Editing a minibinder against Shigella flexneri RfbJ

Target, Protein RfbJ from Shigella flexneri: MYHSFNIAVIIPCYNEQKAIAKVINDFKTNIPTASIYVFDNNSTDSTAQVAEDAGATVHSVPLKGKGNVVRRMFSDVDADIYLMVDGDDTYDASSAPEMINHLIKNQLDMVVGCRQENGDQNTYRKGHR

Starting minibinder: NRSDLRRMVFFTEWDEAMDDILLVLVVFVEFANPGLRVVEIEIEIEVGPDDTTVDVRLILSDGEPYFFRPDIIELN

Computed backbone of the complex, before any changes:
Amino acid sequence: MYHSFNIAVIIPCYNEQKAIAKVINDFKTNIPTASIYVFDNNSTDSTAQVAEDAGATVHSVPLKGKGNVVRRMFSDVDADIYLMVDGDDTYDASSAPEMINHLIKNQLDMVVGCRQENGDQNTYRKGHR
Amino acid sequence: NRSDLRRMVFFTEWDEAMDDILLVLVVFVEFANPGLRVVEIEIEIEVGPDDTTVDVRLILSDGEPYFFRPDIIELN
């Protein structure tokens, strides 16, 4: 369903040299046709090099903040669908095809996948239903 | 005015979802309209059995409205 769409995976990243390669590879596996972009938020470790070696296109974003990454995403990357995910290996890339298909099937502009934060720590803090 | 919104999918945590939605929408609208700023945000939330729909109305400094309807789903 989404194979005819130009999909860009956008990964904002700061000092994630140990996680970023796995995140890139997981999204390549789950969305094989997507282009993978790492937006390096002025990392002080090997994050940018590790991301490039894993096959991502790396853009430098020296100003801190998610808003600056989003602005650069719109400026620097042309795609039909943008998928944004943190580079710390805390989200399950296998959810991405379902989210994209939901967006397309329902003709939506935006789909947001939320995980519950309360997992093993605080069981009473729920996502709203 | 909504015709140029790039279609978005993003991962977040439940307690950050609204802030992230508004951030993306405001940044996009101001990116698409250089020199203008969002001056008013109106939100209506509709909770369903499988998703939560958010109706967002943004008003620019020239009075032009933008409308969006993000859909929030819970990940397993």
């Amino acid at each position: 369903m989404y194979h005819s769409f130009n999909i860009a995976v956008i990964i904002p990243c700061y000092n994630e040299q140990k996680a970023i390669a796995k995140v890139i590879n997981d999204f390549k596996t789950n969305i094989p046709t997507a282009s993978i972009y790492v937006f390096d938020n002025n990392s002080t470790d090997s994050t940018a090099q590790v991301a490039e070696d894993a096959g991502a296109t790396v853009h430098s974003v020296p100003l801190k903040g998610k808003g600056n990454v989003v602005r650069r995403m719109f400026s620097d990357v042309d795609a039909d669908i943008y998928l944004m995910v943190d580079g710390d290996d805390t989200y399950d890339a296998s959810s991405a095809p379902e989210m994209i298909n939901h967006l397309i099937k329902n003709q939506l502009d935006m789909v947001v996948g939320c995980r519950q934060e309360n997992g093993d720590q605080n069981t009473y803090r729920k996502g709203h239903r | 005015n909504r015709s140029d919104l790039r279609r978005m999918v993003f991962f977040t945590e439940w307690d950050e979802a609204m802030d992230d939605i508004l951030l993306v929408l405001v940044v996009f609208v101001e990116f698409a309209n250089p020199g203008l700023r969002v001056v008013e945000i109106e939100i209506e939330i509709e909770v369903g059995p499988d998703d939560t729909t958010v109706d967002v109305r943004l008003i620019l400094s020239d009075g032009e409205p933008y409308f969006f309807r993000p859909d929030i789903i819970e990940l397993n």

All structures and binding effects here are predicted by computer, not measured.

1. The binder's Arg6 touches target Phe74 and Tyr82, its Phe28 meets target Phe74, and its Asp71 hydrogen-bonds to target His102. Does the R6A, F28Q, D71V variant lose affinity? Prediction: No, it gains affinity and becomes the current lead. Ala6 and Gln28 keep those aromatic neighbors. Val71 gives up the histidine bond but stays against target Leu108. Valine may suit this strand position better, though no edit can be credited alone.

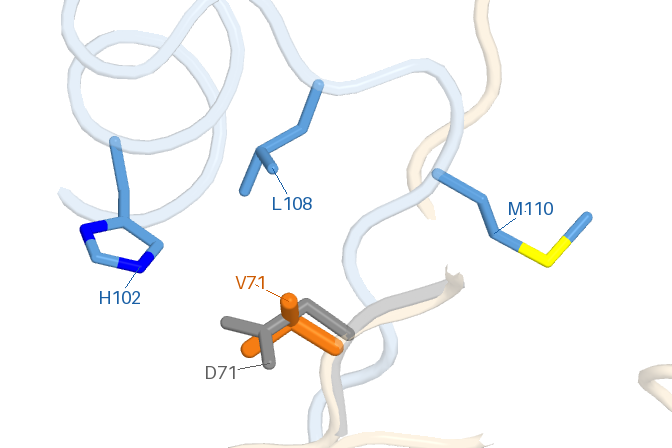
D71V beside target His102, Leu108 and Met110, with the old side chain gray, the new one orange and target residues blue. The close-ups each come from a single predicted structure, whose polar contacts are dashed; some don't hold up in repeat predictions, and the text doesn't count them.

2. Binder Phe10 lies on target Met84, Met110 and Val112, binder Phe11 fills a pocket including target Phe27, Tyr91 and Met99, and binder Gln28 touches target Phe74. Is combining F10Y, F11W and Q28W deleterious to binding? Prediction: Yes, deleterious. Tyr10 and Trp11 add hydrogen bonds to target Lys66 and Ser95, respectively, but these largely nonpolar sites may prefer plain phenyl rings.

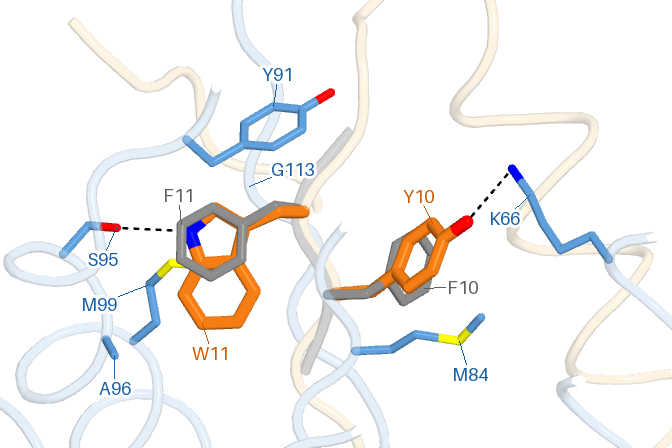
F11W and F10Y with target Lys66, Met84, Tyr91 and Ser95.

3. Binder Met8 nestles among target Met73, Phe74, Tyr82 and Met110, while binder Glu13 and Glu74 contact target Tyr91 and Gln116. For binding, is M8F with E13P and E74P an upgrade or a downgrade? Prediction: Neither; a sideways move, so the current lead stays. Phe8 keeps most of methionine's neighbors, suggesting room for a ring, and both prolines only graze the target.

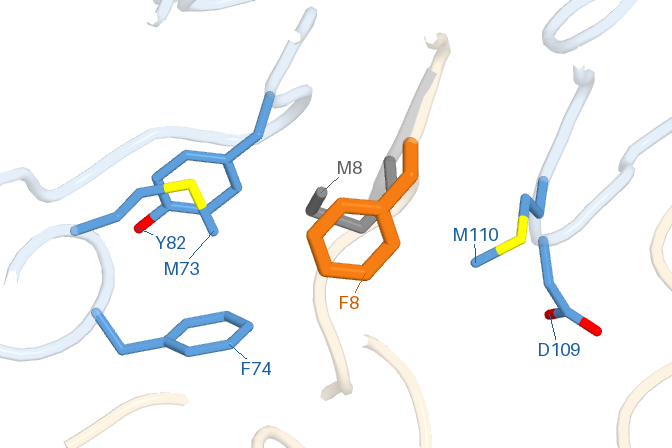
M8F among target Met73, Phe74, Tyr82 and Met110.

4. Binder Met8 occupies that same hollow, and the backbone of binder Glu13 bonds to target Tyr91. With only M8F and E13P, should we expect improvement? Prediction: No, expect no meaningful change, and neither edit is kept. Phe8 retains all four packing partners, while Pro13 loses the bond. Comparison with the previous design suggests that E74P matters little.

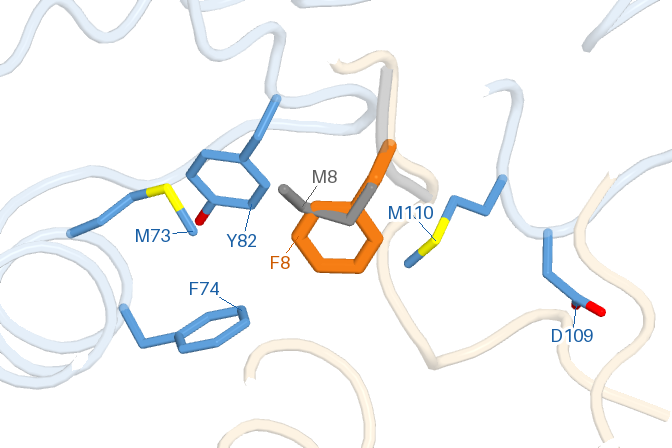
M8F near target Met73, Phe74, Tyr82 and Asp109.

5. Binder Arg2 and Asp20 form salt bridges with target Asp109 and Lys66, and binder Ala17 brushes target Cys114. Is the R2K, A17V, D20W variant going to bind worse? Prediction: Yes, far worse. Val17 reaches target Val112 and Trp20 lies against target Lys66, Val70 and Met84, but both salt bridges vanish. Replacing a charge partner with a bulky ring is one plausible cost.

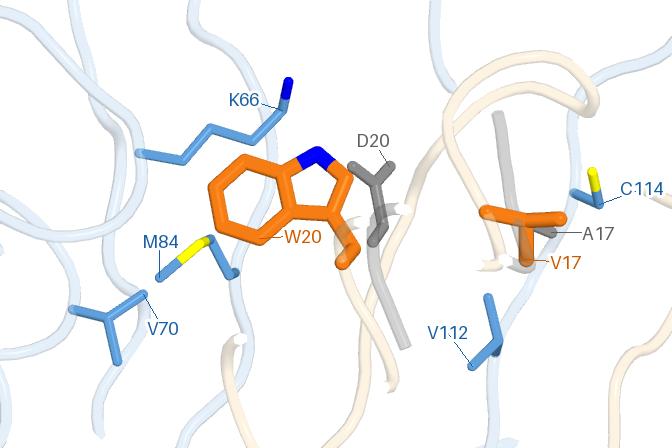
D20W and A17V with target Lys66, Val70, Met84 and Val112.

6. Binder Val27 rests on target Val70, Arg71 and Phe74, and binder Pro70 on target Met110. Does the V27L, P70V variant lose affinity? Prediction: No, it gains affinity and becomes the current lead. Leu27 trades target Phe74 for Gly67, while the binder's new Val70 keeps proline's partner. Leucine may fit the target helix better, and valine generally suits strands better than proline does.

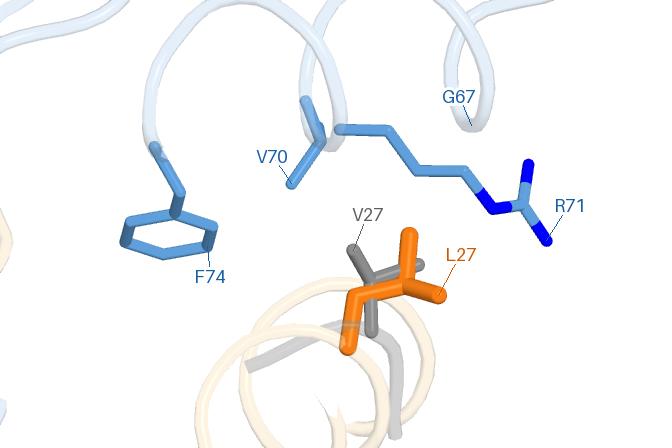
V27L against target Gly67, Val70, Arg71 and Phe74.

7. Binder Thr12 makes backbone bonds to target Gly113 and Arg115, binder Glu13 pairs with that arginine's charge, and binder Ala17 skims target Val112 and Cys114. Are T12E, E13Q and A17Y together deleterious to binding? Prediction: Yes, slightly. Glu12 gains a salt bridge to target Lys66 and Tyr17 leans on target Cys114, but Gln13 loses the arginine pairing, perhaps outweighing both.

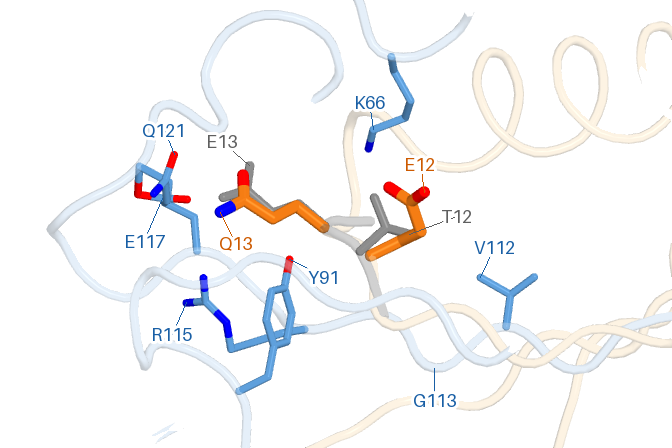
T12E and E13Q with target Lys66, Tyr91, Arg115 and Gln121.

8. Binder Phe11 sits in its pocket, binder Trp14 covers target Cys114, and binder Leu27 spans target Gly67, Val70 and Arg71. Is F11Q with W14E and L27A a binding upgrade or downgrade? Prediction: A downgrade. Gln11 finds new hydrogen bonds but leaves target Phe27, Leu83 and Val85, and the other two positions also shed packing. Lost hydrophobic contact is the likely cause.

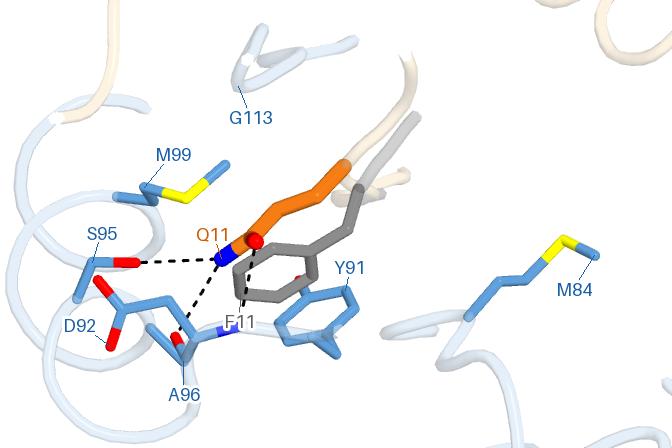
F11Q among target Tyr91, Asp92, Ser95 and Met99.

9. Binder Asp20 pairs with target Lys66, binder Phe31 covers target Phe74 and Ser75, and binder Leu75 touches target Gly113 and Cys114. If we introduce D20E, F31T and L75I, should the binder improve? Prediction: No, expect little change, so the current lead stands. Glu20 preserves the salt bridge. Ile75 adds target Ser95 and Arg115, possibly offsetting the packing that Thr31 gives up.

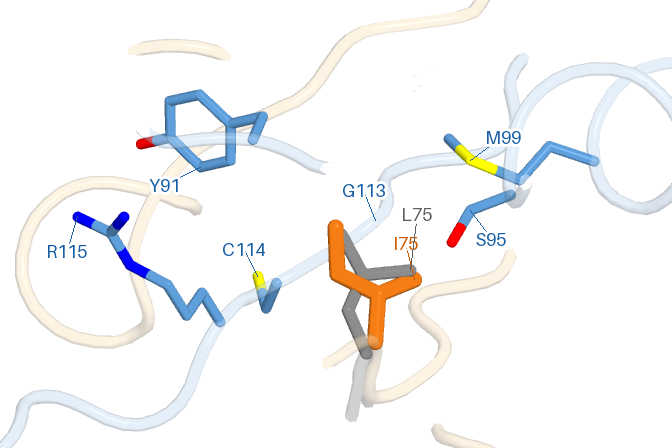
L75I beside target Ser95, Gly113, Cys114 and Arg115.

10. Binder Met8 lies in its hollow, binder Glu13 pairs with target Arg115, and binder Phe68 touches target Asp109. Will the M8F, E13P, F68L variant bind worse? Prediction: No, about equally, and it is set aside. Phe8 and Leu68 keep the old partners. Pro13 loses the salt bridge, which suggests that this pairing is dispensable.

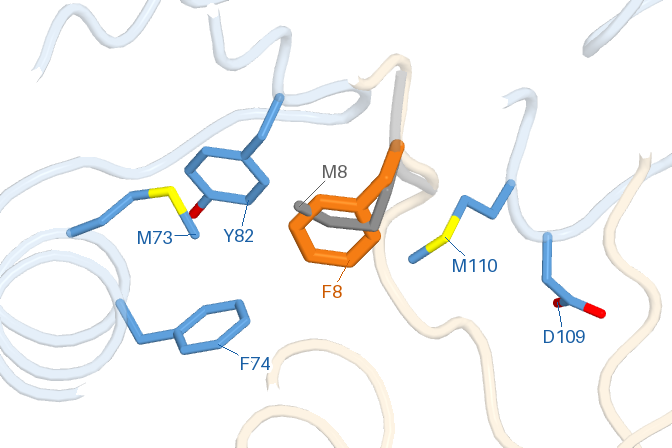
M8F with target Met73, Phe74, Tyr82 and Met110.

11. Binder Phe11 fills its pocket, while binder Val24 and Val70 both touch target Met110. Does the F11M, V24D, V70L variant lose affinity? Prediction: Yes, affinity is lost. Met11 no longer reaches target Leu83 or Ala96, and Asp24 puts a charge against nonpolar target Met110. Either could hurt, while Leu70 keeps its contact.

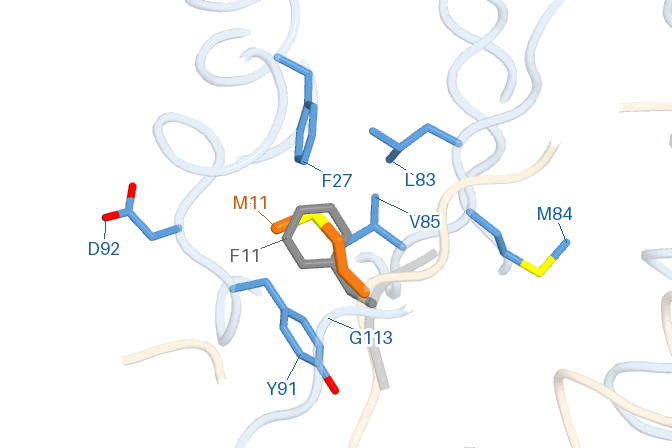
F11M among target Phe27, Leu83, Val85 and Tyr91.

12. Binder Arg2 has no steady partner, binder Val9 touches target Leu83, Met99 and Ile100, and binder Trp14 meets target Cys114. Is combining R2Y, V9E and W14K deleterious to binding? Prediction: No, it is neutral, and the current lead remains. Glu9 keeps valine's contacts and hydrogen-bonds to the backbone of target Ile100. That bond, or Tyr2 settling on target Gln107 and Asp109, may compensate for a charge in greasy surroundings.

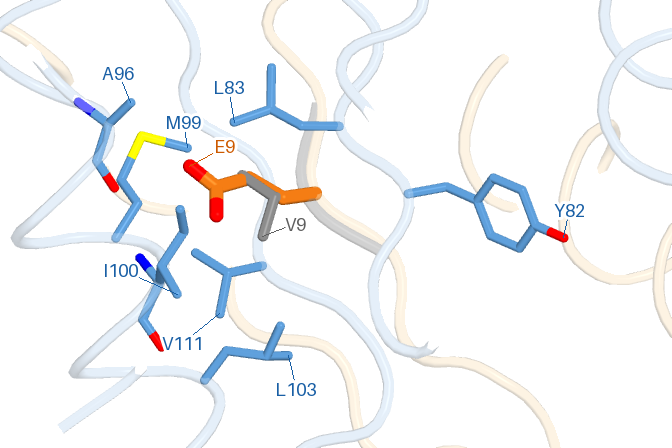
V9E beside target Leu83, Met99 and Ile100.

13. Binder Val9 makes backbone bonds to target Tyr82 and Met84, binder Ile73 does so to target Val112 and Cys114, and binder Phe68 touches target Asp109. For binding, is V9K with F68R and I73V an upgrade or a downgrade? Prediction: A large downgrade. The binder shifts, and Lys9 leaves its strand partners for a salt bridge with target Asp86. Arg68 and Val73 keep their contacts, so lysine's fit in the nonpolar site is the main suspect.

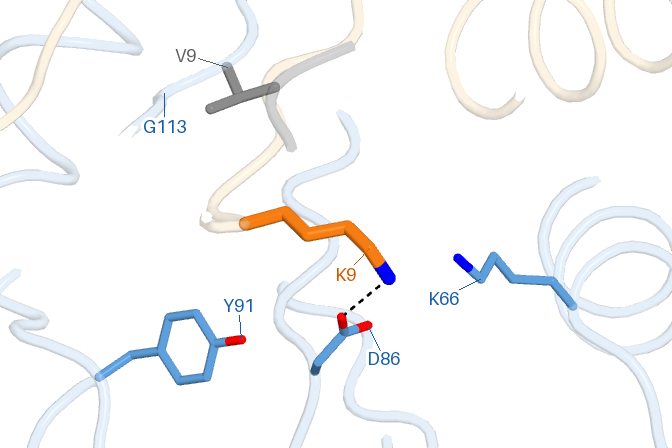
V9K near target Lys66, Asp86 and Gly113, with the old binder laid onto the new pose.

14. Binder Ala6 touches target Tyr82, and binder Gln28 touches target Phe74. Should we expect A6Y and Q28M to improve the binder? Prediction: No, expect no meaningful change, and neither is carried forward. Tyr6 adds target Phe74 and Met28 keeps it, suggesting that this patch gains little from extra hydrophobic bulk.

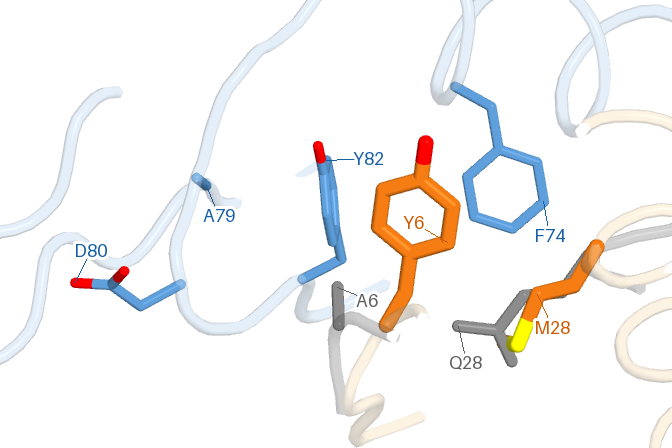
A6Y and Q28M around target Phe74 and Tyr82.

15. Binder Met8 fills its hollow, binder Thr12 bonds through its backbone to target Gly113 and Arg115, and binder Phe31 covers target Phe74 and Ser75. Is the M8R, T12V, F31H variant going to bind worse? Prediction: Yes, worse. Val12 and His31 retain their partners, but Arg8 loses target Met73, Phe74 and Tyr82, probably because its charge suits the hollow poorly.

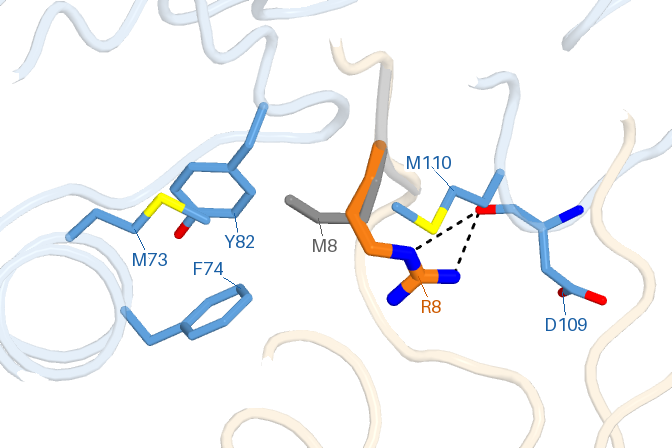
M8R with target Met73, Phe74, Tyr82 and Asp109.

16. Binder Met8 and Val24 share target Met110, and binder Trp14 rests on target Cys114. Does the M8H, W14E, V24I variant lose affinity? Prediction: No, it gains slightly and becomes the current lead. His8 holds target Phe74, Tyr82 and Met110, and Glu14 keeps only its backbone bond. Ile24 extends to target Val70, which may supply the small gain.

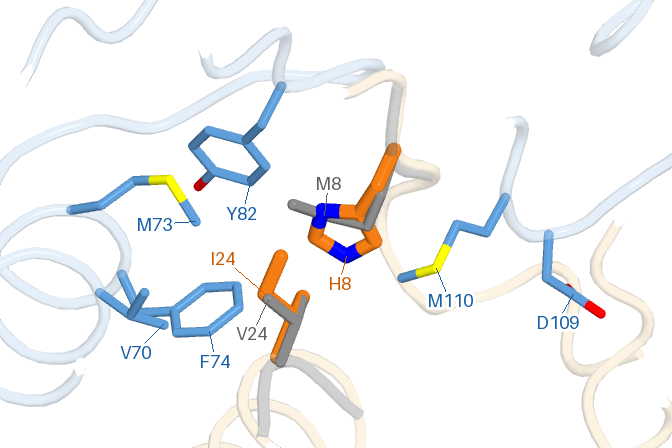
M8H and V24I with target Val70, Phe74, Tyr82 and Met110.

17. Binder Arg2 just grazes target Asp109, and binder Ala6 touches target Tyr82. Are R2K and A6N deleterious to binding? Prediction: No, they are neutral, and are not kept. Asn6 adds a hydrogen bond to the backbone of target Ala79, while Lys2 finds no lasting partner. These loop positions seem to contribute little.

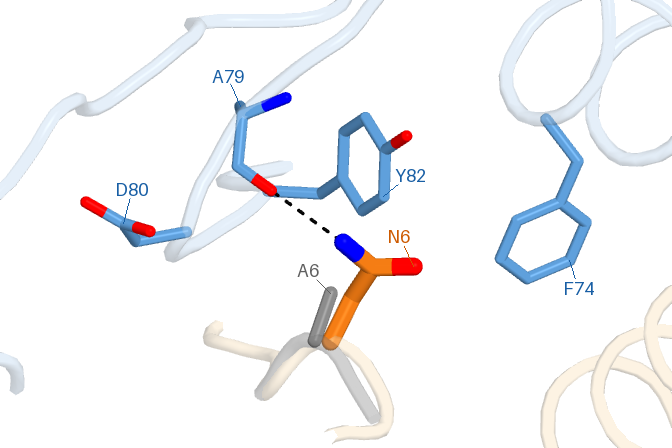
A6N near target Ala79, Asp80 and Tyr82.

Design 16 is the best overall, predicted to bind far better than the start. It carries R6A, M8H, W14E, V24I, V27L, F28Q, P70V and D71V.

Final sequence: NRSDLARHVFFTEEDEAMDDILLILVLQVEFANPGLRVVEIEIEIEVGPDDTTVDVRLILSDGEPYFFRVVIIELN

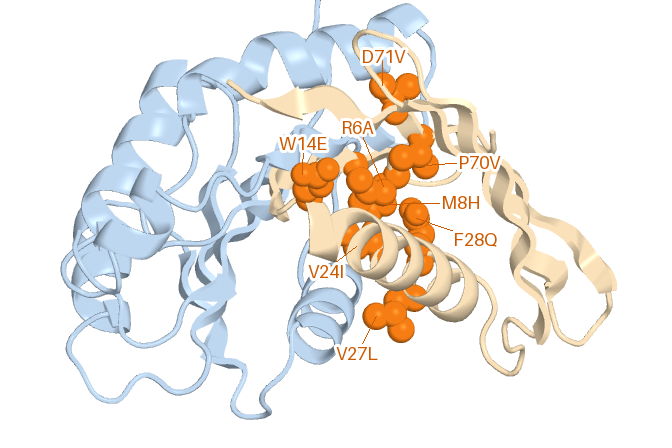
The final complex, with the target pale blue, the binder pale orange and side chains that differ from the start as orange spheres.

The predictions favor a binder that pairs its backbone with the target's strands, through binder residues 7 to 14 and 69 to 75. On the first stretch they favor Phe10 and especially Phe11: every design replacing the latter fares worse, though always alongside other edits. Binder position 8 accepts methionine, phenylalanine or histidine against target Phe74 and Tyr82, and position 9 suits valine while tolerating glutamate. On the second stretch, valines at binder positions 70 and 71 each appear in an improved design.

Along the binder's helix, the predictions favor an acid at position 20 facing target Lys66, with isoleucine at 24 and leucine at 27 against target Val70. Judging from combined edits, the choices to avoid in the binder are arginine at 8, lysine at 9, tryptophan at 20 and aspartate at 24, along with trading pocket packing for extra hydrogen bonds.